Designing a minibinder against a Tsi6 domain-containing protein

The target is a Tsi6 domain-containing protein from Rheinheimera, with the sequence: MGTKRDMLDQQLLSAAFESINTHLKYEKGNLGLEIIRSQLQWLLDYARGNTLTGSKLKDIALGQLAMREVETLDMELAEKLYEIQSVVNEIK

The starting binder, our first working design, is: QYNFESKKDFEYFEELIANSPELSAALEEKIKLHVKAYKTTDPKLKQEYRQQAEAIAKYLYIETMKFKAEKNQ

Here is the predicted structure of the unmutated complex.
């Protein structure tokens, strides 16, 4: 069991993923939101032990994407993404 | 308020952050303030953290627009 994977809050990741999916129903094809969803899905897979490595941790840019795409839409979701990014920064 | 209006403006921001340790540190500070806001239950303190983060957002926006202007000379 990797202690890095355990630092990621699966319930927070799932809540952010569900919230991003809700936004995508109303903003279909928004590339920034789709990138956020993809990164959240990878982080969920990583936290659940379903990836081979943690190599994509360094590619996670939820902080910059939340600033660009999410703060004006949903500050609560943006701050969830910032919390997730903070944990990623610590374990990458 | 201080949101980038176009994808190209955000690309200037991304390039600036990648090449400026000072502005990258400002972005990290903004993120830390939002994390404090997320974890705080006092609504007055939560708003104070968000206001401090907004001041950094203004700084980052202004520096990005300066960078864009220099590139477009």
């Amino acid at each position: 069991m990797g202690t890095k994977r355990d630092m990621l809050d699966q319930q927070l990741l799932s809540a952010a993923f569900e919230s991003i999916n809700t936004h995508l129903k109303y903003e279909k094809g928004n590339l920034g939101l789709e990138i956020i969803r993809s990164q959240l899905q990878w982080l969920l897979d990583y936290a659940r032990g379903n990836t081979l490595t943690g190599s994509k941790l360094k590619d996670i840019a939820l902080g910059q994407l939340a600033m660009r795409e999410v703060e004006t839409l949903d500050m609560e979701l943006a701050e969830k993404l910032y919390e997730i990014q903070s944990v990623v920064n610590e374990i990458k | 308020q201080y949101n980038f209006e176009s994808k190209k403006d955000f690309e200037y921001f991304e390039e600036l952050i990648a090449n400026s340790p000072e502005l990258s540190a400002a972005l990290e500070e903004k993120i830390k303030l939002h994390v404090k806001a997320y974890k705080t239950t006092d609504p007055k303190l939560k708003q104070e953290y968000r206001q401090q983060a907004e001041a950094i957002a203004k700084y980052l926006y202004i520096e990005t627009m300066k960078f864009k202007a220099e590139k477009n000379q």

Every structure and outcome here comes from computation, not from laboratory measurement.

Problem 1. In the binder's second helix, lysine 30 goes to valine and tyrosine 38 to leucine. Lys30 touches target Met67, forms a salt bridge with Glu71 and hydrogen-bonds to Tyr82; Tyr38 rests against target Glu79 and Glu83. What do these mutations do to predicted affinity?

Solution. They lower it sharply, and no reliable complex emerges. Losing the salt bridge, the aromatic ring or both could be responsible.

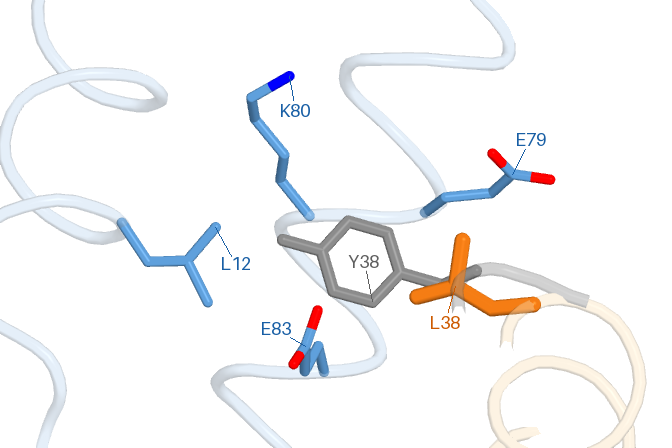
Tyrosine 38 to leucine near target Leu12, Glu79, Lys80 and Glu83, with the old side chain gray, the new one orange and target residues blue. Throughout, dashed lines are the polar contacts of just the one model drawn; some don't hold up in repeat predictions, and the text doesn't count them.

Problem 2. Asparagine 3, in a binder loop touching target Thr72, goes to histidine, and tyrosine 38, against target Glu79 and Glu83, to phenylalanine. What's the verdict?

Solution. Favourable: predicted binding improves, and both mutations enter the working design. His3 keeps the Thr72 contact, while Phe38 adds target Leu12 and Lys80. A ring without a hydroxyl may suit this patch of side-chain carbons, though neither mutation is isolated.

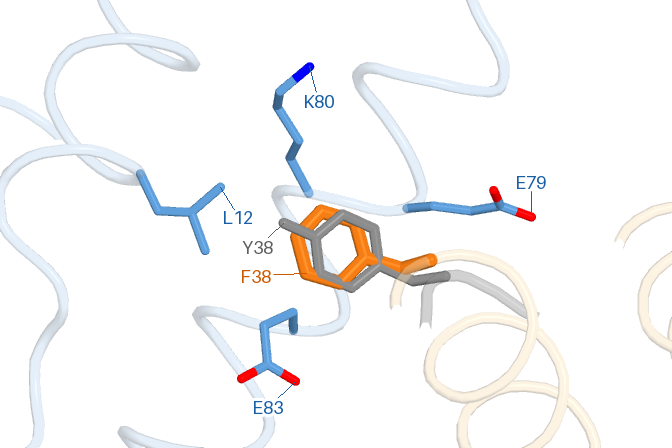
Tyrosine 38 to phenylalanine beside target Leu12, Glu79, Lys80 and Glu83.

Problem 3. This step changes histidine 3, touching target Thr72, to threonine; phenylalanine 38, against target Leu12, Glu79, Lys80 and Glu83, to tyrosine; and glutamine 52, without lasting contact in the third helix, to lysine. True or false: the variant is predicted to bind less tightly than the working design.

Solution. True, so it is dropped. Thr3 still touches Thr72 and Lys52 makes no stable contact, but Tyr38 loses Leu12, a plausible contributor.

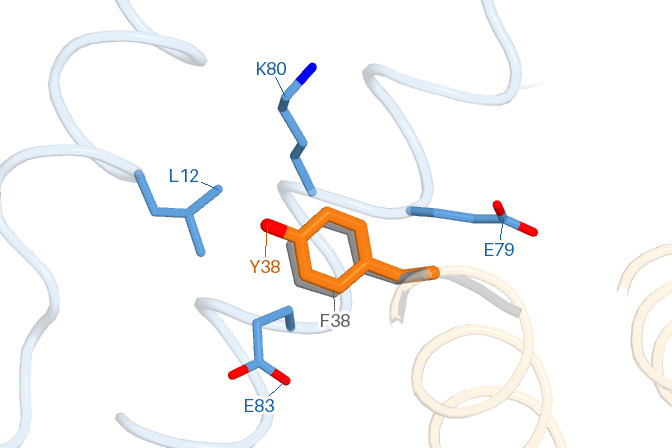
Phenylalanine 38 to tyrosine beside target Leu12, Glu79, Lys80 and Glu83.

Problem 4. Lysine 30, which meets target Met67 and Glu71, goes to leucine, and phenylalanine 38, on the target's Leu12 patch, to glutamate. Is predicted binding enhanced?

Solution. No, greatly diminished, and the binder cannot be placed reliably. Leucine cannot form a salt bridge, and glutamate would bring negative charge toward target Glu79 and Glu83; either could hurt.

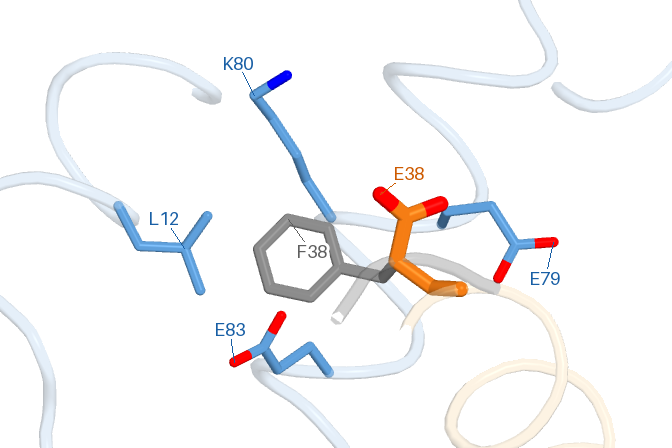
Phenylalanine 38 to glutamate near target Leu12, Glu79, Lys80 and Glu83.

Problem 5. The binder's second-helix His34 lies against target Met75, Glu79 and Tyr82, hydrogen-bonding to Glu79. Comment on whether histidine 34 to lysine favours binding in the prediction.

Solution. It strongly disfavours it, leaving no trustworthy arrangement. Positive charge alone seems insufficient: the site probably needs histidine's combination of a compact ring and hydrogen bonding.

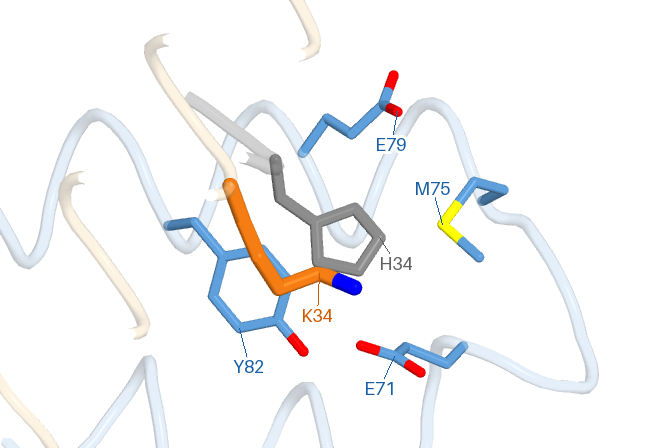
Histidine 34 to lysine near target Glu71, Met75, Glu79 and Tyr82.

Problem 6. First-helix glutamate 14, grazing target Gln64 and Arg68, goes to tryptophan; lysine 30, at target Met67 and Glu71, to arginine; and second-helix lysine 39, salt-bridged to target Glu83, to glutamate. Identify the impact on predicted binding strength.

Solution. It decreases, and the working design stays. Trp14 leans on Gln64 and Arg30 preserves lysine's contacts, but Glu39 faces Glu83. Attraction turned to repulsion is the likeliest cause.

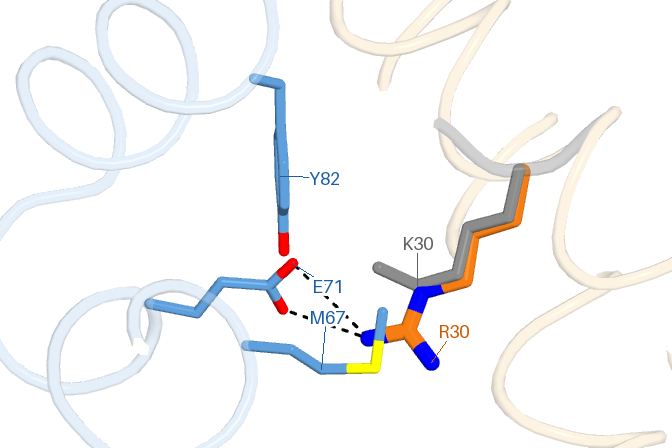
Lysine 30 to arginine near target Met67, Glu71 and Tyr82.

Problem 7. The binder's second-helix Ile31 touches target Tyr82. What does isoleucine 31 to lysine do to predicted affinity?

Solution. Nothing meaningful, and it is not adopted. Lys31 still touches Tyr82, its carbon chain perhaps substituting for isoleucine's. Elsewhere, binder Glu14 gains a hydrogen bond to target Gln64.

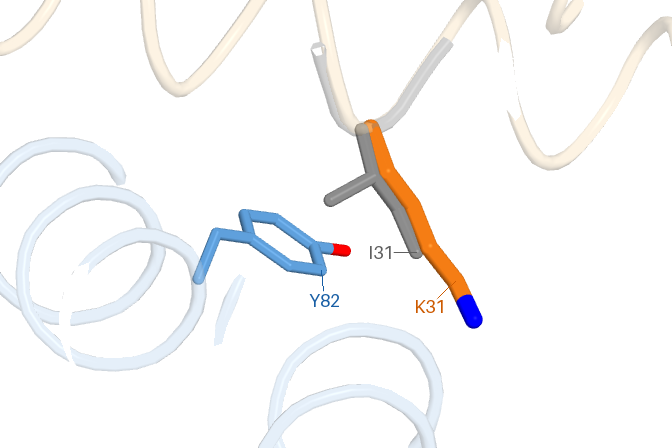
Isoleucine 31 to lysine beside target Tyr82.

Problem 8. One turn along, binder Val35 also touches target Tyr82. What's the verdict on valine 35 to threonine?

Solution. Unfavourable, with weaker predicted binding. Thr35 touches Tyr82 and also target Glu83, so no contact is lost. The two side chains are similar in shape, suggesting that this spot prefers a methyl to a hydroxyl.

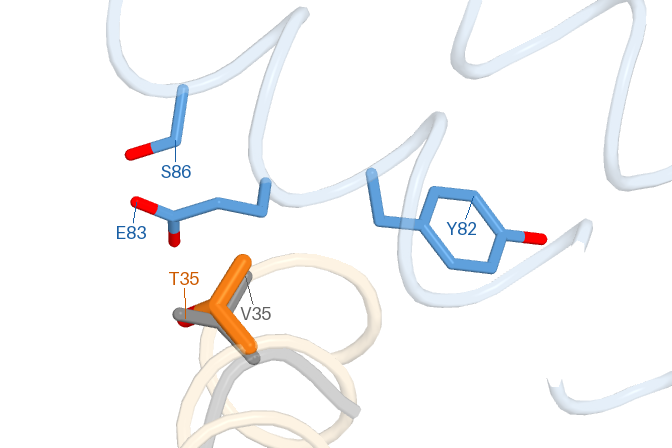
Valine 35 to threonine near target Tyr82, Glu83 and Ser86.

Problem 9. First-helix phenylalanine 10, against target Met67 and Arg68, goes to leucine. Third-helix arginine 50, touching target Met75 and salt-bridged to Glu79, goes to glutamate. True or false: the variant is expected to bind less tightly than the working design.

Solution. True, far less tightly, with no dependable docking. Charge reversal beside Glu79 is suspect, but the lost ring may also count.

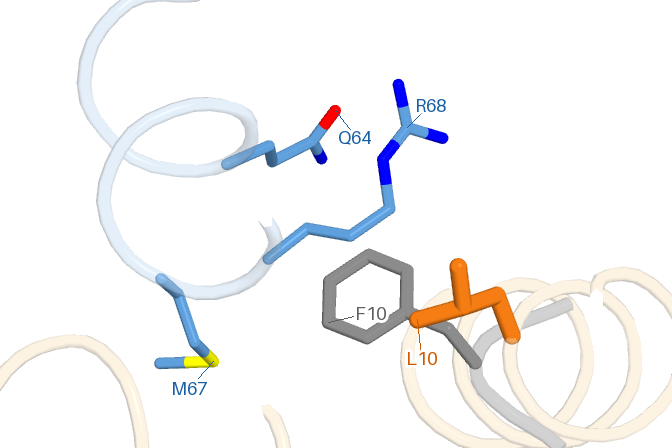
Phenylalanine 10 to leucine, overlaid on the earlier design's pose, near target Gln64, Met67 and Arg68.

Problem 10. This step changes only phenylalanine 10, against target Met67 and Arg68, to valine. Is predicted binding enhanced?

Solution. No, greatly diminished. Val10 keeps Arg68 but loses Met67, suggesting it is too small to span both. Binder Glu54 also ends up near the like-charged target Glu71.

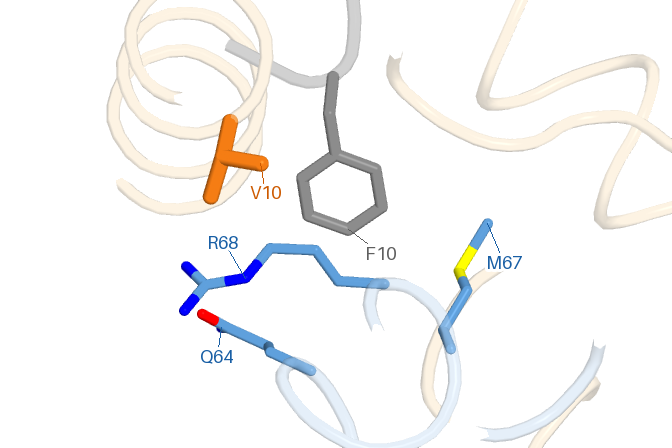
Phenylalanine 10 to valine near target Gln64, Met67 and Arg68.

Problem 11. The binder's first-helix Ile17 has no lasting target contact. Comment on whether isoleucine 17 to threonine favours predicted binding.

Solution. It does, and joins the working design. Thr17 makes no stable contact either, while binder Ile31 replaces Lys30 against target Met67. The helices may settle differently, but the contacts do not clearly explain the gain.

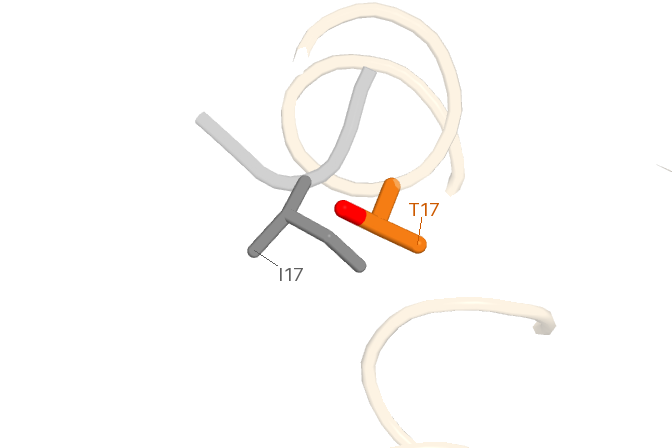
Isoleucine 17 to threonine, with no target residue near enough to draw.

Problem 12. Lysine 30, salt-bridged to target Glu71, goes to arginine. First-helix lysine 7 goes to histidine and third-helix glutamate 70 to leucine; neither has a lasting target contact beforehand. Identify the impact on predicted binding strength.

Solution. It increases, and all three are carried forward. His7 lies against target Arg68 and hydrogen-bonds to Glu69, Arg30 keeps the salt bridge and reaches target Met67, and Leu70 stays off the interface. The broader contact probably helps, though no single mutation can claim the credit.

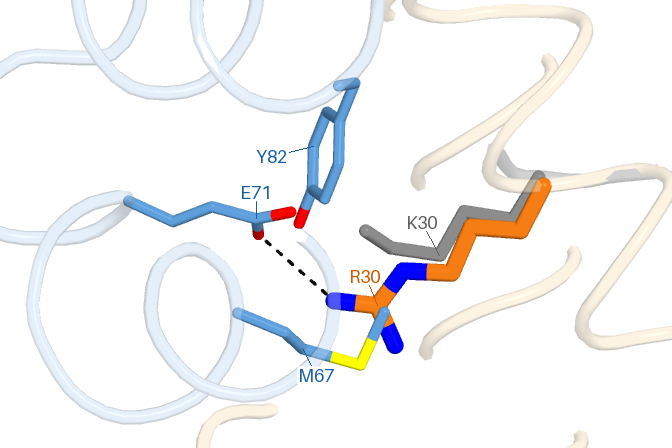
Lysine 30 to arginine beside target Met67, Glu71 and Tyr82.

Problem 13. First-helix phenylalanine 13, against target Met67, goes to tryptophan, and valine 35, against target Tyr82, to glutamate. What does this do to predicted affinity?

Solution. It lowers it sharply. Trp13 keeps Met67, but binder Phe10 loses it, and Glu35 gives up Tyr82 and sits near target Glu83. Crowding, repulsion or both may be at work.

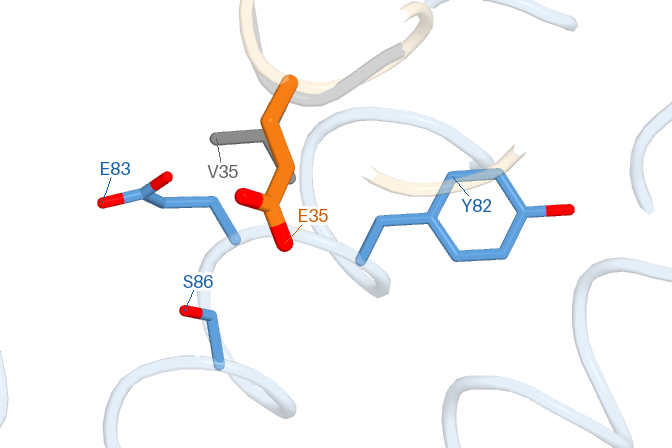
Valine 35 to glutamate near target Tyr82, Glu83 and Ser86.

Problem 14. Binder Arg30 touches target Met67 and pairs with Glu71. What's the verdict on arginine 30 to valine?

Solution. Very unfavourable: predicted binding is far weaker, and no credible complex forms. This lone mutation suggests that the position needs length and positive charge to engage Glu71, consistent with steps 1 and 4.

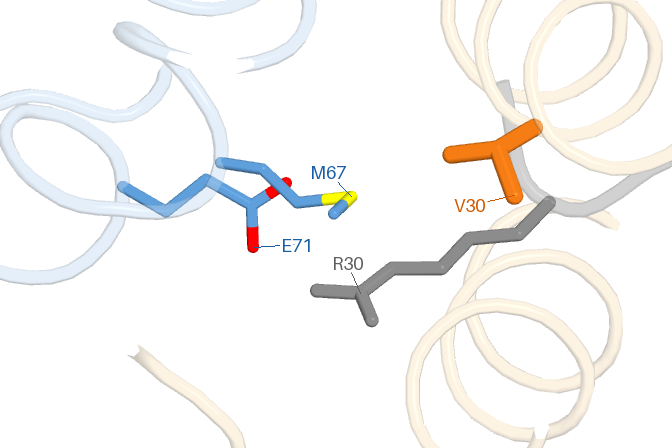
Arginine 30 to valine near target Met67 and Glu71.

Problem 15. Phenylalanine 13, against target Met67, goes to leucine, and phenylalanine 38, on the target's Leu12 patch, to glutamate. True or false: the variant is predicted to bind less tightly than the working design.

Solution. True. Leu13 only brushes Met67. Glu38 touches target Glu79 and Lys80 but loses Leu12 and approaches Glu83, whose salt bridge with binder Lys39 disappears. Poorer packing and repulsion probably both contribute.

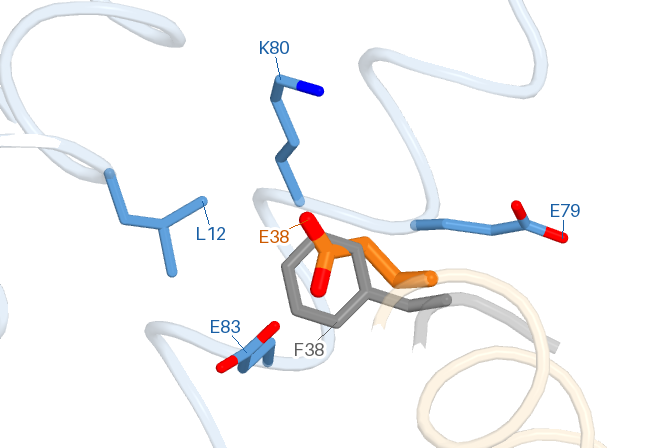
Phenylalanine 38 to glutamate beside target Leu12, Glu79, Lys80 and Glu83.

Problem 16. First-helix asparagine 19 goes to glutamine and second-helix lysine 36 to leucine, both at sites without lasting target contact. Phenylalanine 38, on the target's Leu12 patch, goes to asparagine. Is predicted binding enhanced?

Solution. No, greatly diminished. Gln19 and Leu36 stay off the interface, Asn38 merely grazes target Glu79, and binder Phe10, Leu27 and Ile31 lose target Met67. The missing ring is the likeliest cause, though it is not isolated.

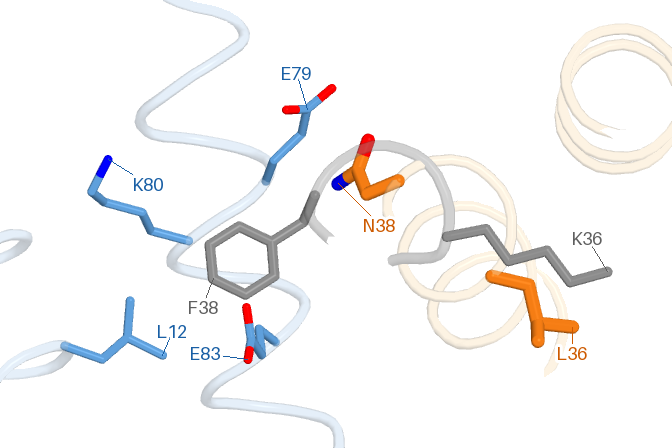
Phenylalanine 38 to asparagine and lysine 36 to leucine, with target Leu12, Glu79, Lys80 and Glu83.

Problem 17. Binder Arg50 touches target Met75 and pairs with Glu79. Comment on whether arginine 50 to methionine favours predicted binding.

Solution. It strongly disfavours it, and the binder's placement becomes uncertain. Methionine is long but uncharged, so the salt bridge seems to be what matters.

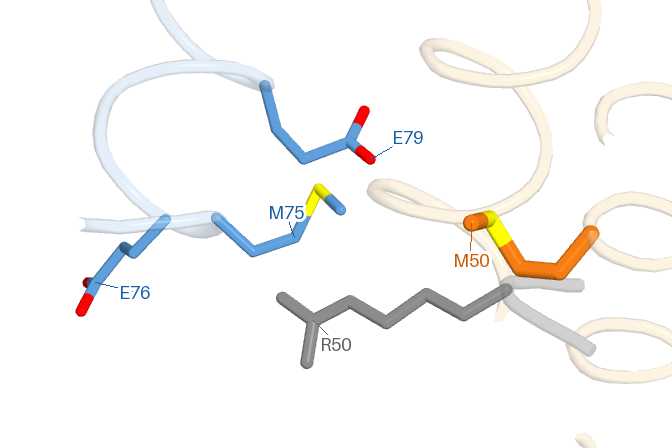
Arginine 50 to methionine near target Met75, Glu76 and Glu79.

Problem 18. Phenylalanine 13, against target Met67, goes to tyrosine; arginine 30, at target Met67 and Glu71, to valine; and phenylalanine 38, on the target's Leu12 patch, to arginine. Identify the impact on predicted binding strength.

Solution. It decreases steeply, and the binder shifts. Tyr13 adds target Gln64 and Arg68, and Arg38 trades the ring's packing for a salt bridge to target Glu83. Val30 loses Glu71, and step 14 suggests that this mutation alone could account for the drop.

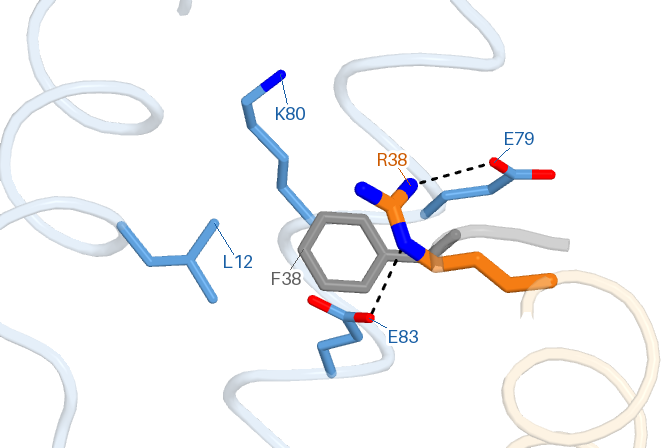
Phenylalanine 38 to arginine near target Leu12, Glu79, Lys80 and Glu83.

Problem 19. Phenylalanine 10, against target Met67 and Arg68, goes to aspartate; glutamate 14, skimming target Gln64, to threonine; and arginine 50, at target Met75 and Glu79, to isoleucine. What does this do to predicted affinity?

Solution. It lowers it sharply, leaving no convincing complex. Losing either the ring or the salt bridge may suffice, judging by steps 10 and 17.

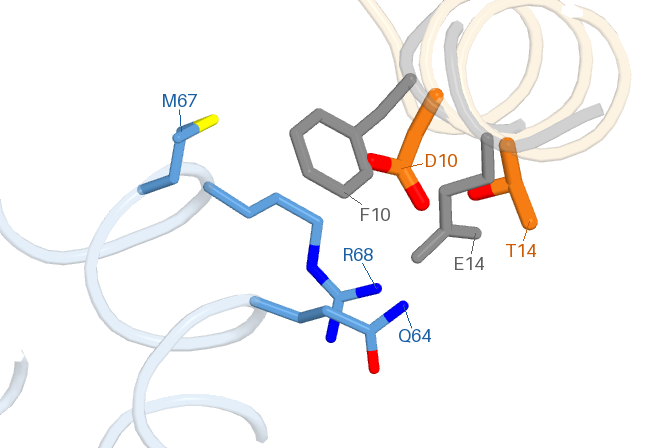
Phenylalanine 10 to aspartate and glutamate 14 to threonine, overlaid on the earlier design's pose, near target Gln64, Met67 and Arg68.

The best design comes from step 12 and carries His3, His7, Thr17, Arg30, Phe38 and Leu70. It has a confidently modelled interface and is predicted to bind far better than the starting design. Its sequence is: QYHFESHKDFEYFEELTANSPELSAALEERIKLHVKAFKTTDPKLKQEYRQQAEAIAKYLYIETMKFKALKNQ

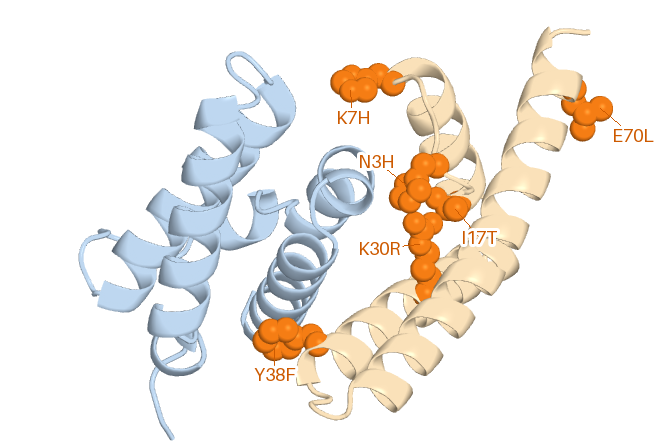
The whole final complex, with the target pale blue, the binder pale orange and side chains that differ from the start as orange spheres.

Against this target, the predictions favour positive charges aimed at its glutamates: binder Arg30 (or lysine) at Glu71, Arg50 at Glu79 and, less certainly, Lys39 at Glu83. They also favour rings, with binder Phe10 and Phe13 at target Met67, His34 among target Met75, Glu79 and Tyr82, and Phe38 reaching target Leu12. The evidence is firmest at positions 10, 30, 34 and 50, each changed on its own.

Beside target Tyr82, the predictions prefer nonpolar valine to threonine at binder position 35, while position 31 tolerates lysine. Binder His3 and His7 cover the edge at target Thr72, Arg68 and Glu69, and Thr17 appears to help indirectly. The predictions argue against shrinking the rings, swapping His34 for lysine, removing the charge at 30 or 50, and placing acidic side chains at 35, 38 or 39, near target Glu83.